# Editing a minibinder against YbeY

The target is the bacterial endoribonuclease YbeY.

Target sequence: MSMPPLLEVRNAQRRVRVDLALLQQFSERALHLILKSARIDSGDLQKLRAVSVVFLSDRRMAALHRQFMNMKGATDVITFQHGEIVVSVETAQRNAIRFGTSAREEIKLYIVHGLLHLAGFADTTAAKARKMEAIQGRVVAAANLAAEAQHGGRGI

Starting minibinder: MPKIDTSGLSPLSQLYVEAVRDGDPLSIERYVHPSGAEEAVVRRPDGREIPRVIIPLSRNENWR

Predicted complex (target, then binder):
């Protein structure tokens, strides 16, 4: 059995507070859930030596978005298939308001979205996007639940 | 916008972003995966390969 990718979460912005340790542990749980699930094709994800999750500001995200995708403005997540998942935490804040969630839950969703892209999932059509969204939701929920079991279930 | 700041990215990503930003002569072979991702094998002039450099995918906001 090959070793899973080493995963590291890094904070490269100061605009929004993030609980880096929590997000590191979440990302590791999400990665392992994806790799272990018989219902999720992990594709090339299991072949990577490393996965990096990096939190950026909108300003830095917009620069990458323009350079690599020729699109104006920030976006929520960009995935480089060699194993880099770049997340804008300011976009997470705005989307949390827009969708009635929290910035933390948005960031978790973006991390899982990136992991599924590294596994070969796409959201290029409505049907593919619905499938990917369903898998994302299940992985986020399962990774959150596993955290509660590990920490003695705060009030559960 | 000034030069892209690559600090905090992984070392491989810093190399890739800097090479693209600076217009380094790269040898790129591309193909499109069924997922919509484009895969590229990118090589620097010194022959060092940057494995599996893919045109980045962003989340499709229309599907949320």
């Amino acid at each position: 059995m090959s070793m899973p990718p080493l995963l590291e979460v890094r904070n490269a912005q100061r605009r929004v507070r993030v609980d880096l340790a929590l997000l590191q542990q979440f990302s590791e749980r999400a990665l392992h859930l994806i790799l272990k699930s018989a219902r999720i094709d992990s594709g090339d994800l299991q072949k990577l030596r490393a996965v990096s999750v990096v939190f950026l500001s909108d300003r830095r995200m917009a620069a990458l978005h323009r350079q690599f995708m020729n699109m104006k403005g920030a976006t929520d997540v960009i995935t480089f298939q060699h194993g880099e998942i770049v997340v804008s935490v300011e976009t997470a804040q705005r989307n949390a308001i827009r969708f009635g969630t929290s910035a933390r839950e948005e960031i978790k969703l973006y991390i899982v979205h990136g992991l599924l892209h590294l596994a070969g999932f796409a959201d290029t059509t409505a049907a593919k996007a619905r499938k990917m969204e369903a898998i994302q939701g299940r992985v986020v929920a399962a990774a959150n639940l596993a955290a509660e079991a590990q920490h003695g279930g705060r009030g559960i | 916008m000034p030069k892209i700041d690559t600090s905090g990215l992984s070392p491989l990503s810093q190399l890739y972003v800097e090479a693209v930003r600076d217009g380094d002569p790269l040898s790129i072979e591309r193909y499109v995966h069924p997922s919509g991702a484009e895969e590229a094998v990118v090589r620097r002039p010194d022959g060092r390969e940057i494995p599996r450099v893919i045109i980045p995918l962003s989340r499709n906001e229309n599907w949320r």

All structures here, and all gains, losses and neutral effects, are computational estimates rather than measurements.

## Round 1: L9E

Binding with L9E is predicted to worsen relative to the starting design, which remains the baseline. The binder's L9 lies in a loop, resting against target V54 while its backbone hydrogen-bonds to target R10. The glutamate variant has no reliable bound structure, but a charge plausibly suits the nonpolar V54 poorly.

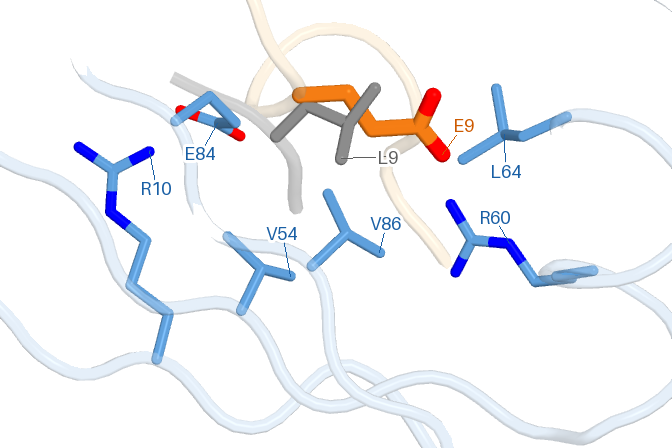
L9E overlaid on the baseline near target R10, V54 and E84, with the old side chain gray, the new one orange and target residues blue. In every panel, a dashed line is a polar contact in that particular model; some don't hold up in repeat predictions, and the text doesn't count them.

## Round 2: R21A

Given R21A, binding is expected to diminish, and the edit is dropped. R21, in the binder's first helix, only grazes target Q67. Alanine removes its charge and most of its length, and the variant cannot be placed with confidence. So slight an original contact does not explain the loss.

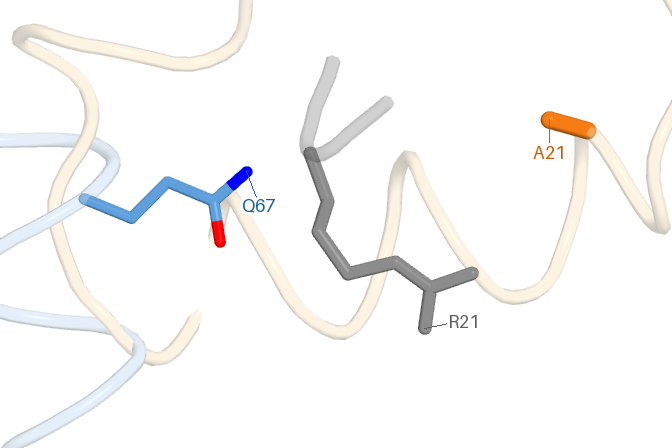
R21A overlaid on the baseline beside target Q67.

## Round 3: D5W

D5W makes a worse binder in the prediction. The binder's loop residue D5 forms a salt bridge and a backbone hydrogen bond with target R60. Tryptophan is bulky and uncharged, and leaves the binding mode uncertain. Loss of the charge pair is a likely cause, and D5 stays.

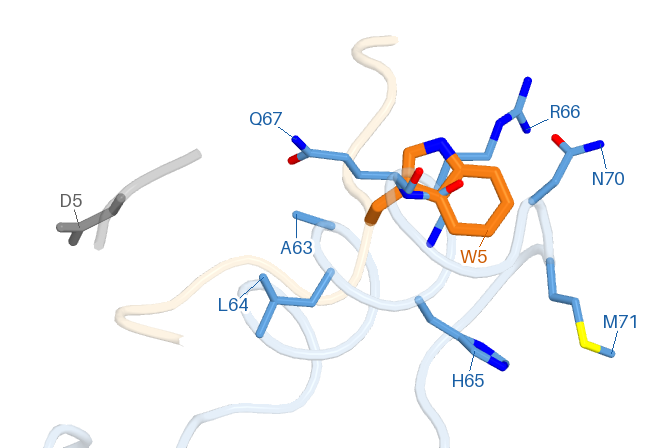
D5W overlaid on the baseline near target A63, R66 and Q67.

## Round 4: D5Y

In silico, D5Y should lower affinity for the target, so the baseline stands. No dependable complex emerges. Tyrosine can form hydrogen bonds but, like tryptophan, offers target R60 no negative charge. Both results suggest that this position prefers a small acid to a large ring.

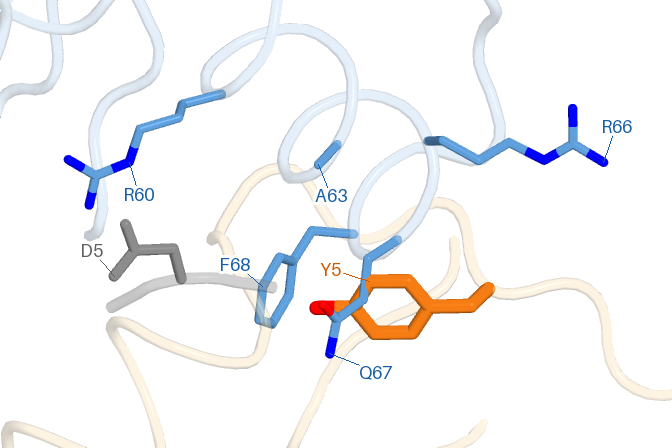
D5Y overlaid on the baseline near target R60, A63 and Q67.

## Round 5: I4V

Consider I4V, which leaves predicted binding about the same. Although the binder settles differently, valine in this loop meets target A63, L64 and Q67, as isoleucine does. Binder Y16 also reaches target H82, and binder V17 gains a backbone hydrogen bond to target Q67. The patch apparently accepts either branched side chain; the baseline keeps I4.

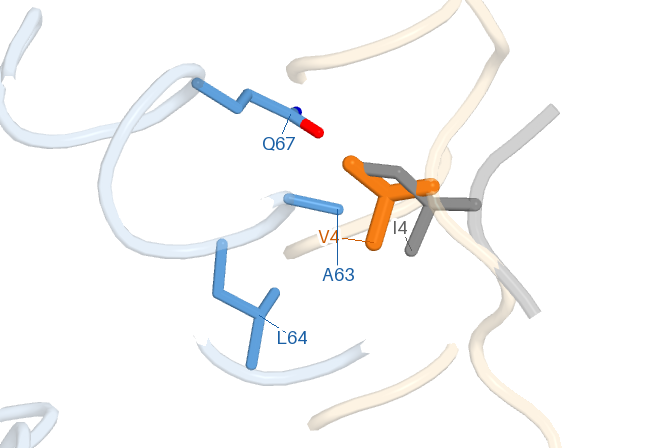
I4V with target A63, L64 and Q67.

## Round 6: R21M

R21M seems to hurt modelled binding and is set aside. Methionine preserves much of the length and flexibility of the arginine that skims target Q67, yet the variant finds no convincing placement. A long side chain alone appears insufficient at this helix position.

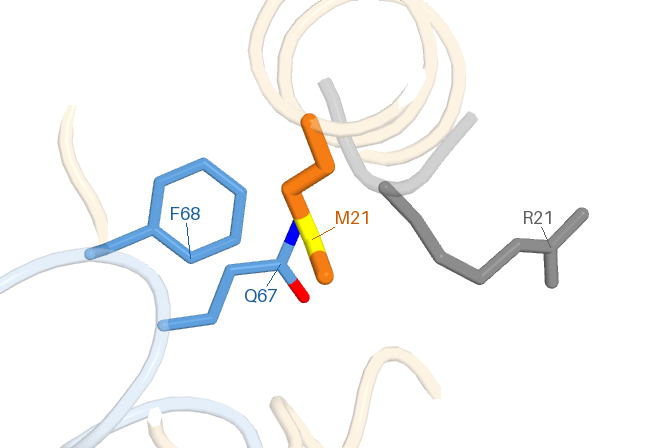
R21M overlaid on the baseline near target Q67 and F68.

## Round 7: V17I

Predicted binding with V17I holds. Either residue, projecting from the binder's helix, lies against target L64 and F68, so this nonpolar patch seems to tolerate an extra carbon without rewarding it. As the binder repositions, its E38 meets target M69 and its P51 meets target Q81 and H82, while its I54 leaves Q81. V17 stays.

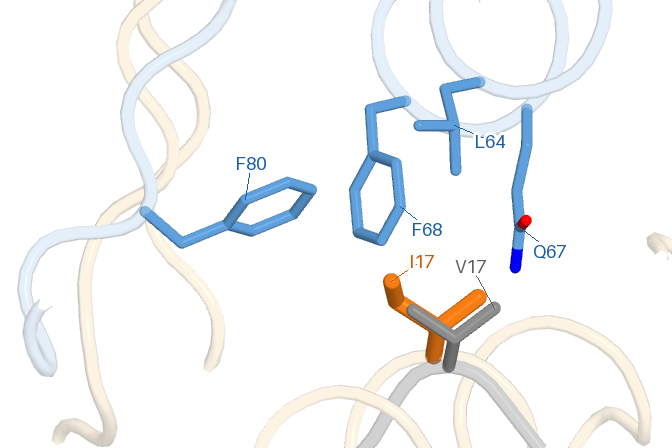
V17I with target L64, Q67, F68 and F80.

## Round 8: R21Y

Given R21Y, weaker binding is expected, and the baseline is unchanged. A polar aromatic ring replaces the arginine near target Q67, and the bound arrangement becomes uncertain. Alanine, methionine and tyrosine all lack a positive charge, which may be their shared shortcoming.

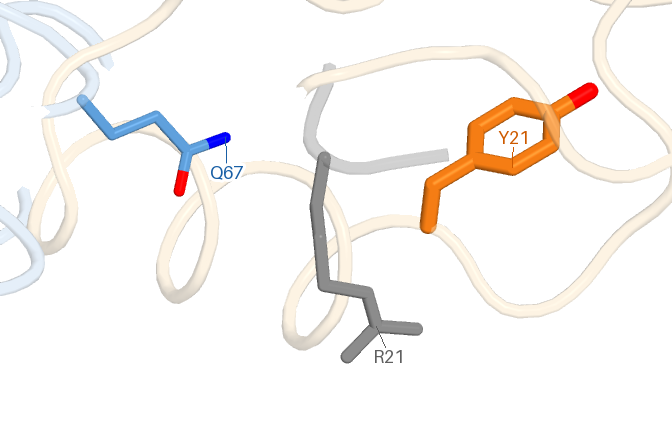
R21Y overlaid on the baseline beside target Q67.

## Round 9: I54W

I54W gives a far better predicted binder and becomes the baseline. In the binder's third strand, isoleucine rests on target Q81, whereas tryptophan only brushes target T79 and Q81. These local contacts do not account for so large a gain.

The binder also reseats itself. Its Y16 gains target H82, and its V17 gains target F80 and a backbone hydrogen bond to target Q67, while its L9 loses the backbone bond to target R10. The large ring may favor a better overall fit, although some of these contacts also arise with the neutral I4V.

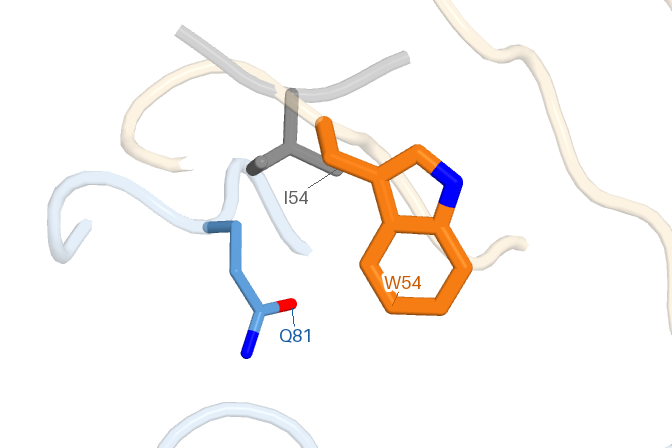
I54W with target Q81.

## Round 10: W63H

In silico, W63H should leave affinity about where it is. In the current baseline, W63 of the binder's tail makes only glancing contact with target L109, E133 and Q136. Histidine touches target R98 and F99 just as lightly, and binder L9 regains its backbone bond to target R10. Neither ring seems to be an anchor, and W63 is retained.

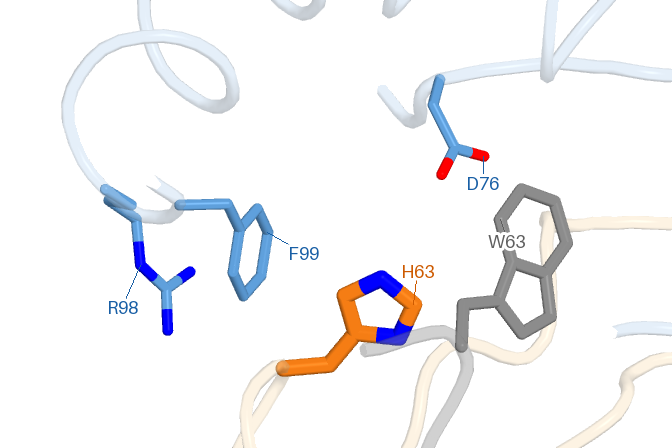
W63H near target D76, R98 and F99, with the baseline overlaid on the variant.

## Round 11: L9R

Consider L9R, which greatly hurts predicted binding and is discarded. The binder's L9 now sits loosely among target R10, V54, L56, E84 and V86. Arginine could in principle pair with E84, but no trustworthy complex results. With both charges disfavored, the nonpolar members of this patch probably set the preference.

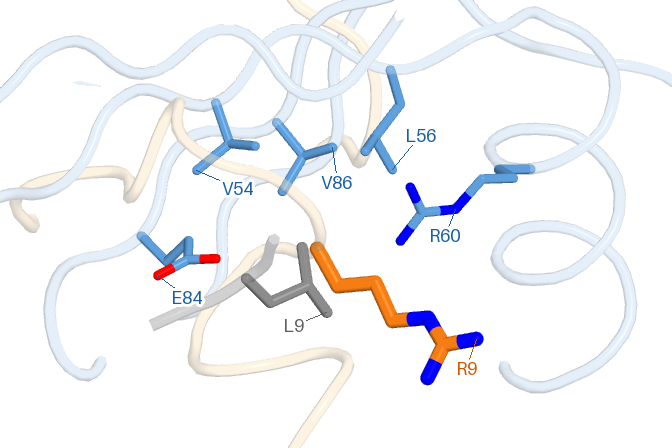
L9R overlaid on the baseline near target V54, L56, E84 and V86.

## Round 12: S35L

S35L appears to hurt modelled binding severely, so S35 stays. This binder loop serine hydrogen-bonds to the backbone of target D123 and T124, pairs its own backbone with T124, and lies against target T125. Leucine has no hydroxyl and keeps no lasting contact.

The binder moves, its P56 and W63 reaching target M69 and D76 respectively, while its helix gives up the contacts gained in round 9. The small polar side chain probably helps fix the binder's orientation.

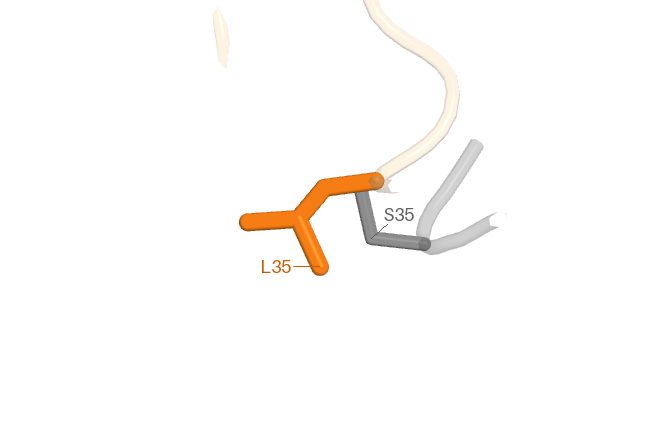
S35L with the baseline overlaid on the variant and no target residue near enough to draw.

## Round 13: A37K

Computed binding with A37K worsens sharply, and the edit is not kept. A37, in the binder's second strand, sits against target D123. Lysine might seem a natural partner for that acid, but makes no persistent target contact. Among other rearrangements, binder V17 loses target F80 and binder R30 loses target F68, while binder D5 draws against target R60. The site may lack room for a long side chain.

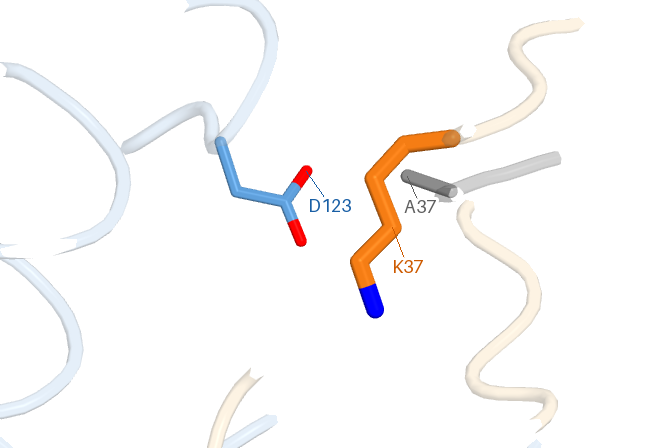
A37K with target D123.

## Round 14: W63F

Given W63F, binding is expected to be greatly diminished. Unlike the loosely held tryptophan, phenylalanine nestles against target V77, L109, Y110, H113 and Q136, with a backbone hydrogen bond to target D76. Binder W54 also gains target L64, F68 and F80.

However, the displaced binder loses the contacts of its G8, S13 and Y16 with target R10, E84 and F68 respectively. Burying the tail may cost more elsewhere than it returns locally. The baseline keeps W63.

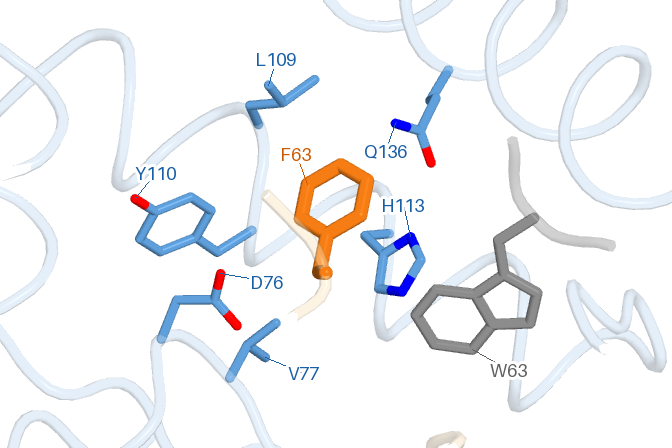
W63F near target D76, L109, Y110 and H113, with the baseline overlaid on the variant.

## Round 15: R21H

R21H yields a far worse binder in the prediction and is dropped. Histidine is shorter than arginine and mostly uncharged at neutral pH, and the variant has no well-defined placement. This again fits a role for charge, though the faint contact of binder R21 with target Q67 reveals no mechanism.

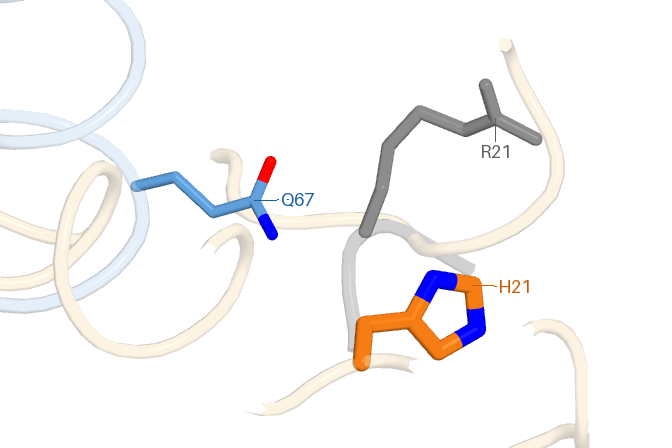
R21H overlaid on the baseline beside target Q67.

## Round 16: P56G

In silico, P56G should raise affinity, and it joins I54W in the baseline. Since round 9, P56, in the loop after the binder's third strand, has had no consistent target contact. Glycine forms a main-chain hydrogen bond with the backbone of target V77, and its backbone also bonds to target H113. Proline restricts the chain and lacks an amide hydrogen, so glycine probably supplies the flexibility and the donor for this close approach.

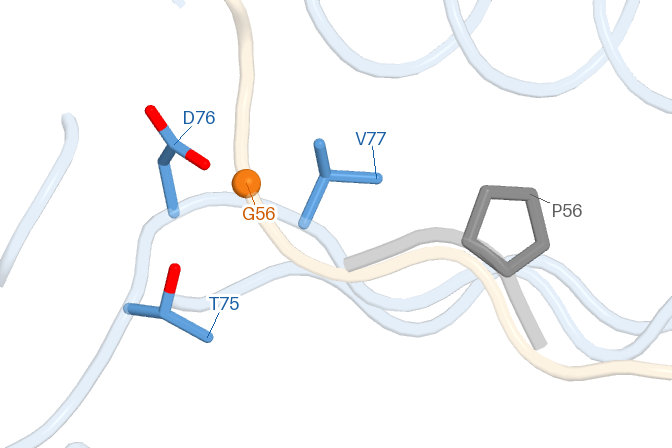
P56G near target T75, D76 and V77, with the previous baseline overlaid on the variant.

## Round 17: V53I

Consider V53I, which makes little difference to predicted binding. From the binder's third strand, both side chains press against target F68 and F80. Both are β-branched and suit a strand, and valine apparently covers the aromatic patch adequately. V53 stays.

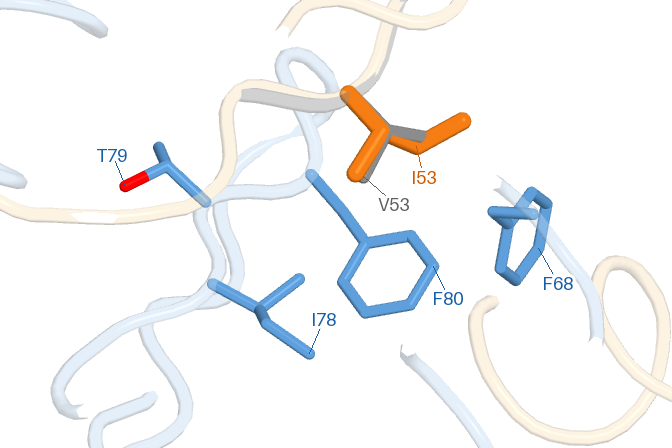
V53I with target F68, I78, T79 and F80.

## Round 18: L57G

L57G seems neutral for modelled binding and is not adopted. The binder's loop residue L57 lies against target L109, Y110 and H113, with a backbone hydrogen bond to target D76. Glycine merely skims target D76, H113 and D123. The neighboring binder S58, however, now bonds to D76 and meets Y110, which may offset the missing leucine.

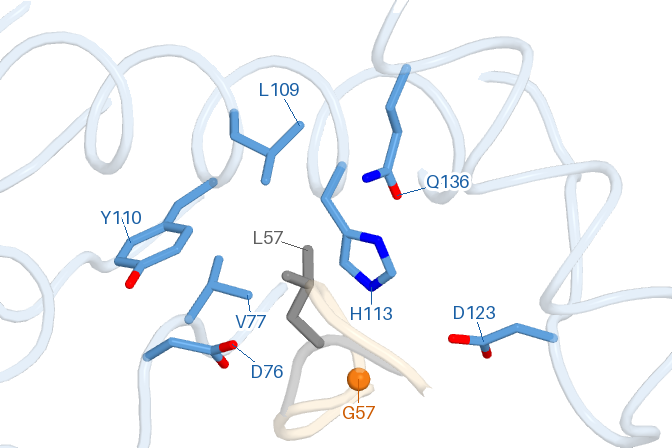
L57G with target D76, L109, Y110 and H113.

## The design with I54W/P56G

The best design overall carries I54W/P56G and is predicted to bind far better than the start, in a confidently modelled complex.

Final sequence: MPKIDTSGLSPLSQLYVEAVRDGDPLSIERYVHPSGAEEAVVRRPDGREIPRVWIGLSRNENWR

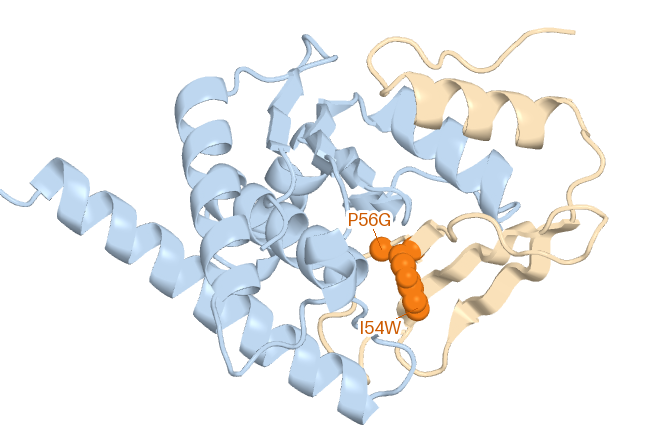
The final complex, with the target pale blue, the binder pale orange and the I54W/P56G edits as orange spheres.

## What YbeY asks of a binder

The predictions favor a binder segment that runs along the target's backbone, pairing binder R52, W54 and G56 with target Q81, T79 and V77. Position 56 prefers flexible glycine to proline. Position 54 prefers a large aromatic: in the final complex, its tryptophan hydrogen-bonds to target Q81 and lies against target H117, A122 and T124.

They also favor branched nonpolar residues at binder positions 4, 17 and 53, covering target L64, F68 and F80, with valine and isoleucine about equal. Around this core, the preferred binder has an acid at 5 for target R60, leucine at 9, arginine at 21 for unclear reasons, and a small hydroxyl at 35 and alanine at 37 beside target D123.

The changes to avoid, by these estimates, are a charge at binder position 9, aromatic rings at 5, larger residues at 35 or 37, and loss of R21. Position 63 tolerates histidine but not phenylalanine, whose richer local contacts come with a poorer predicted complex.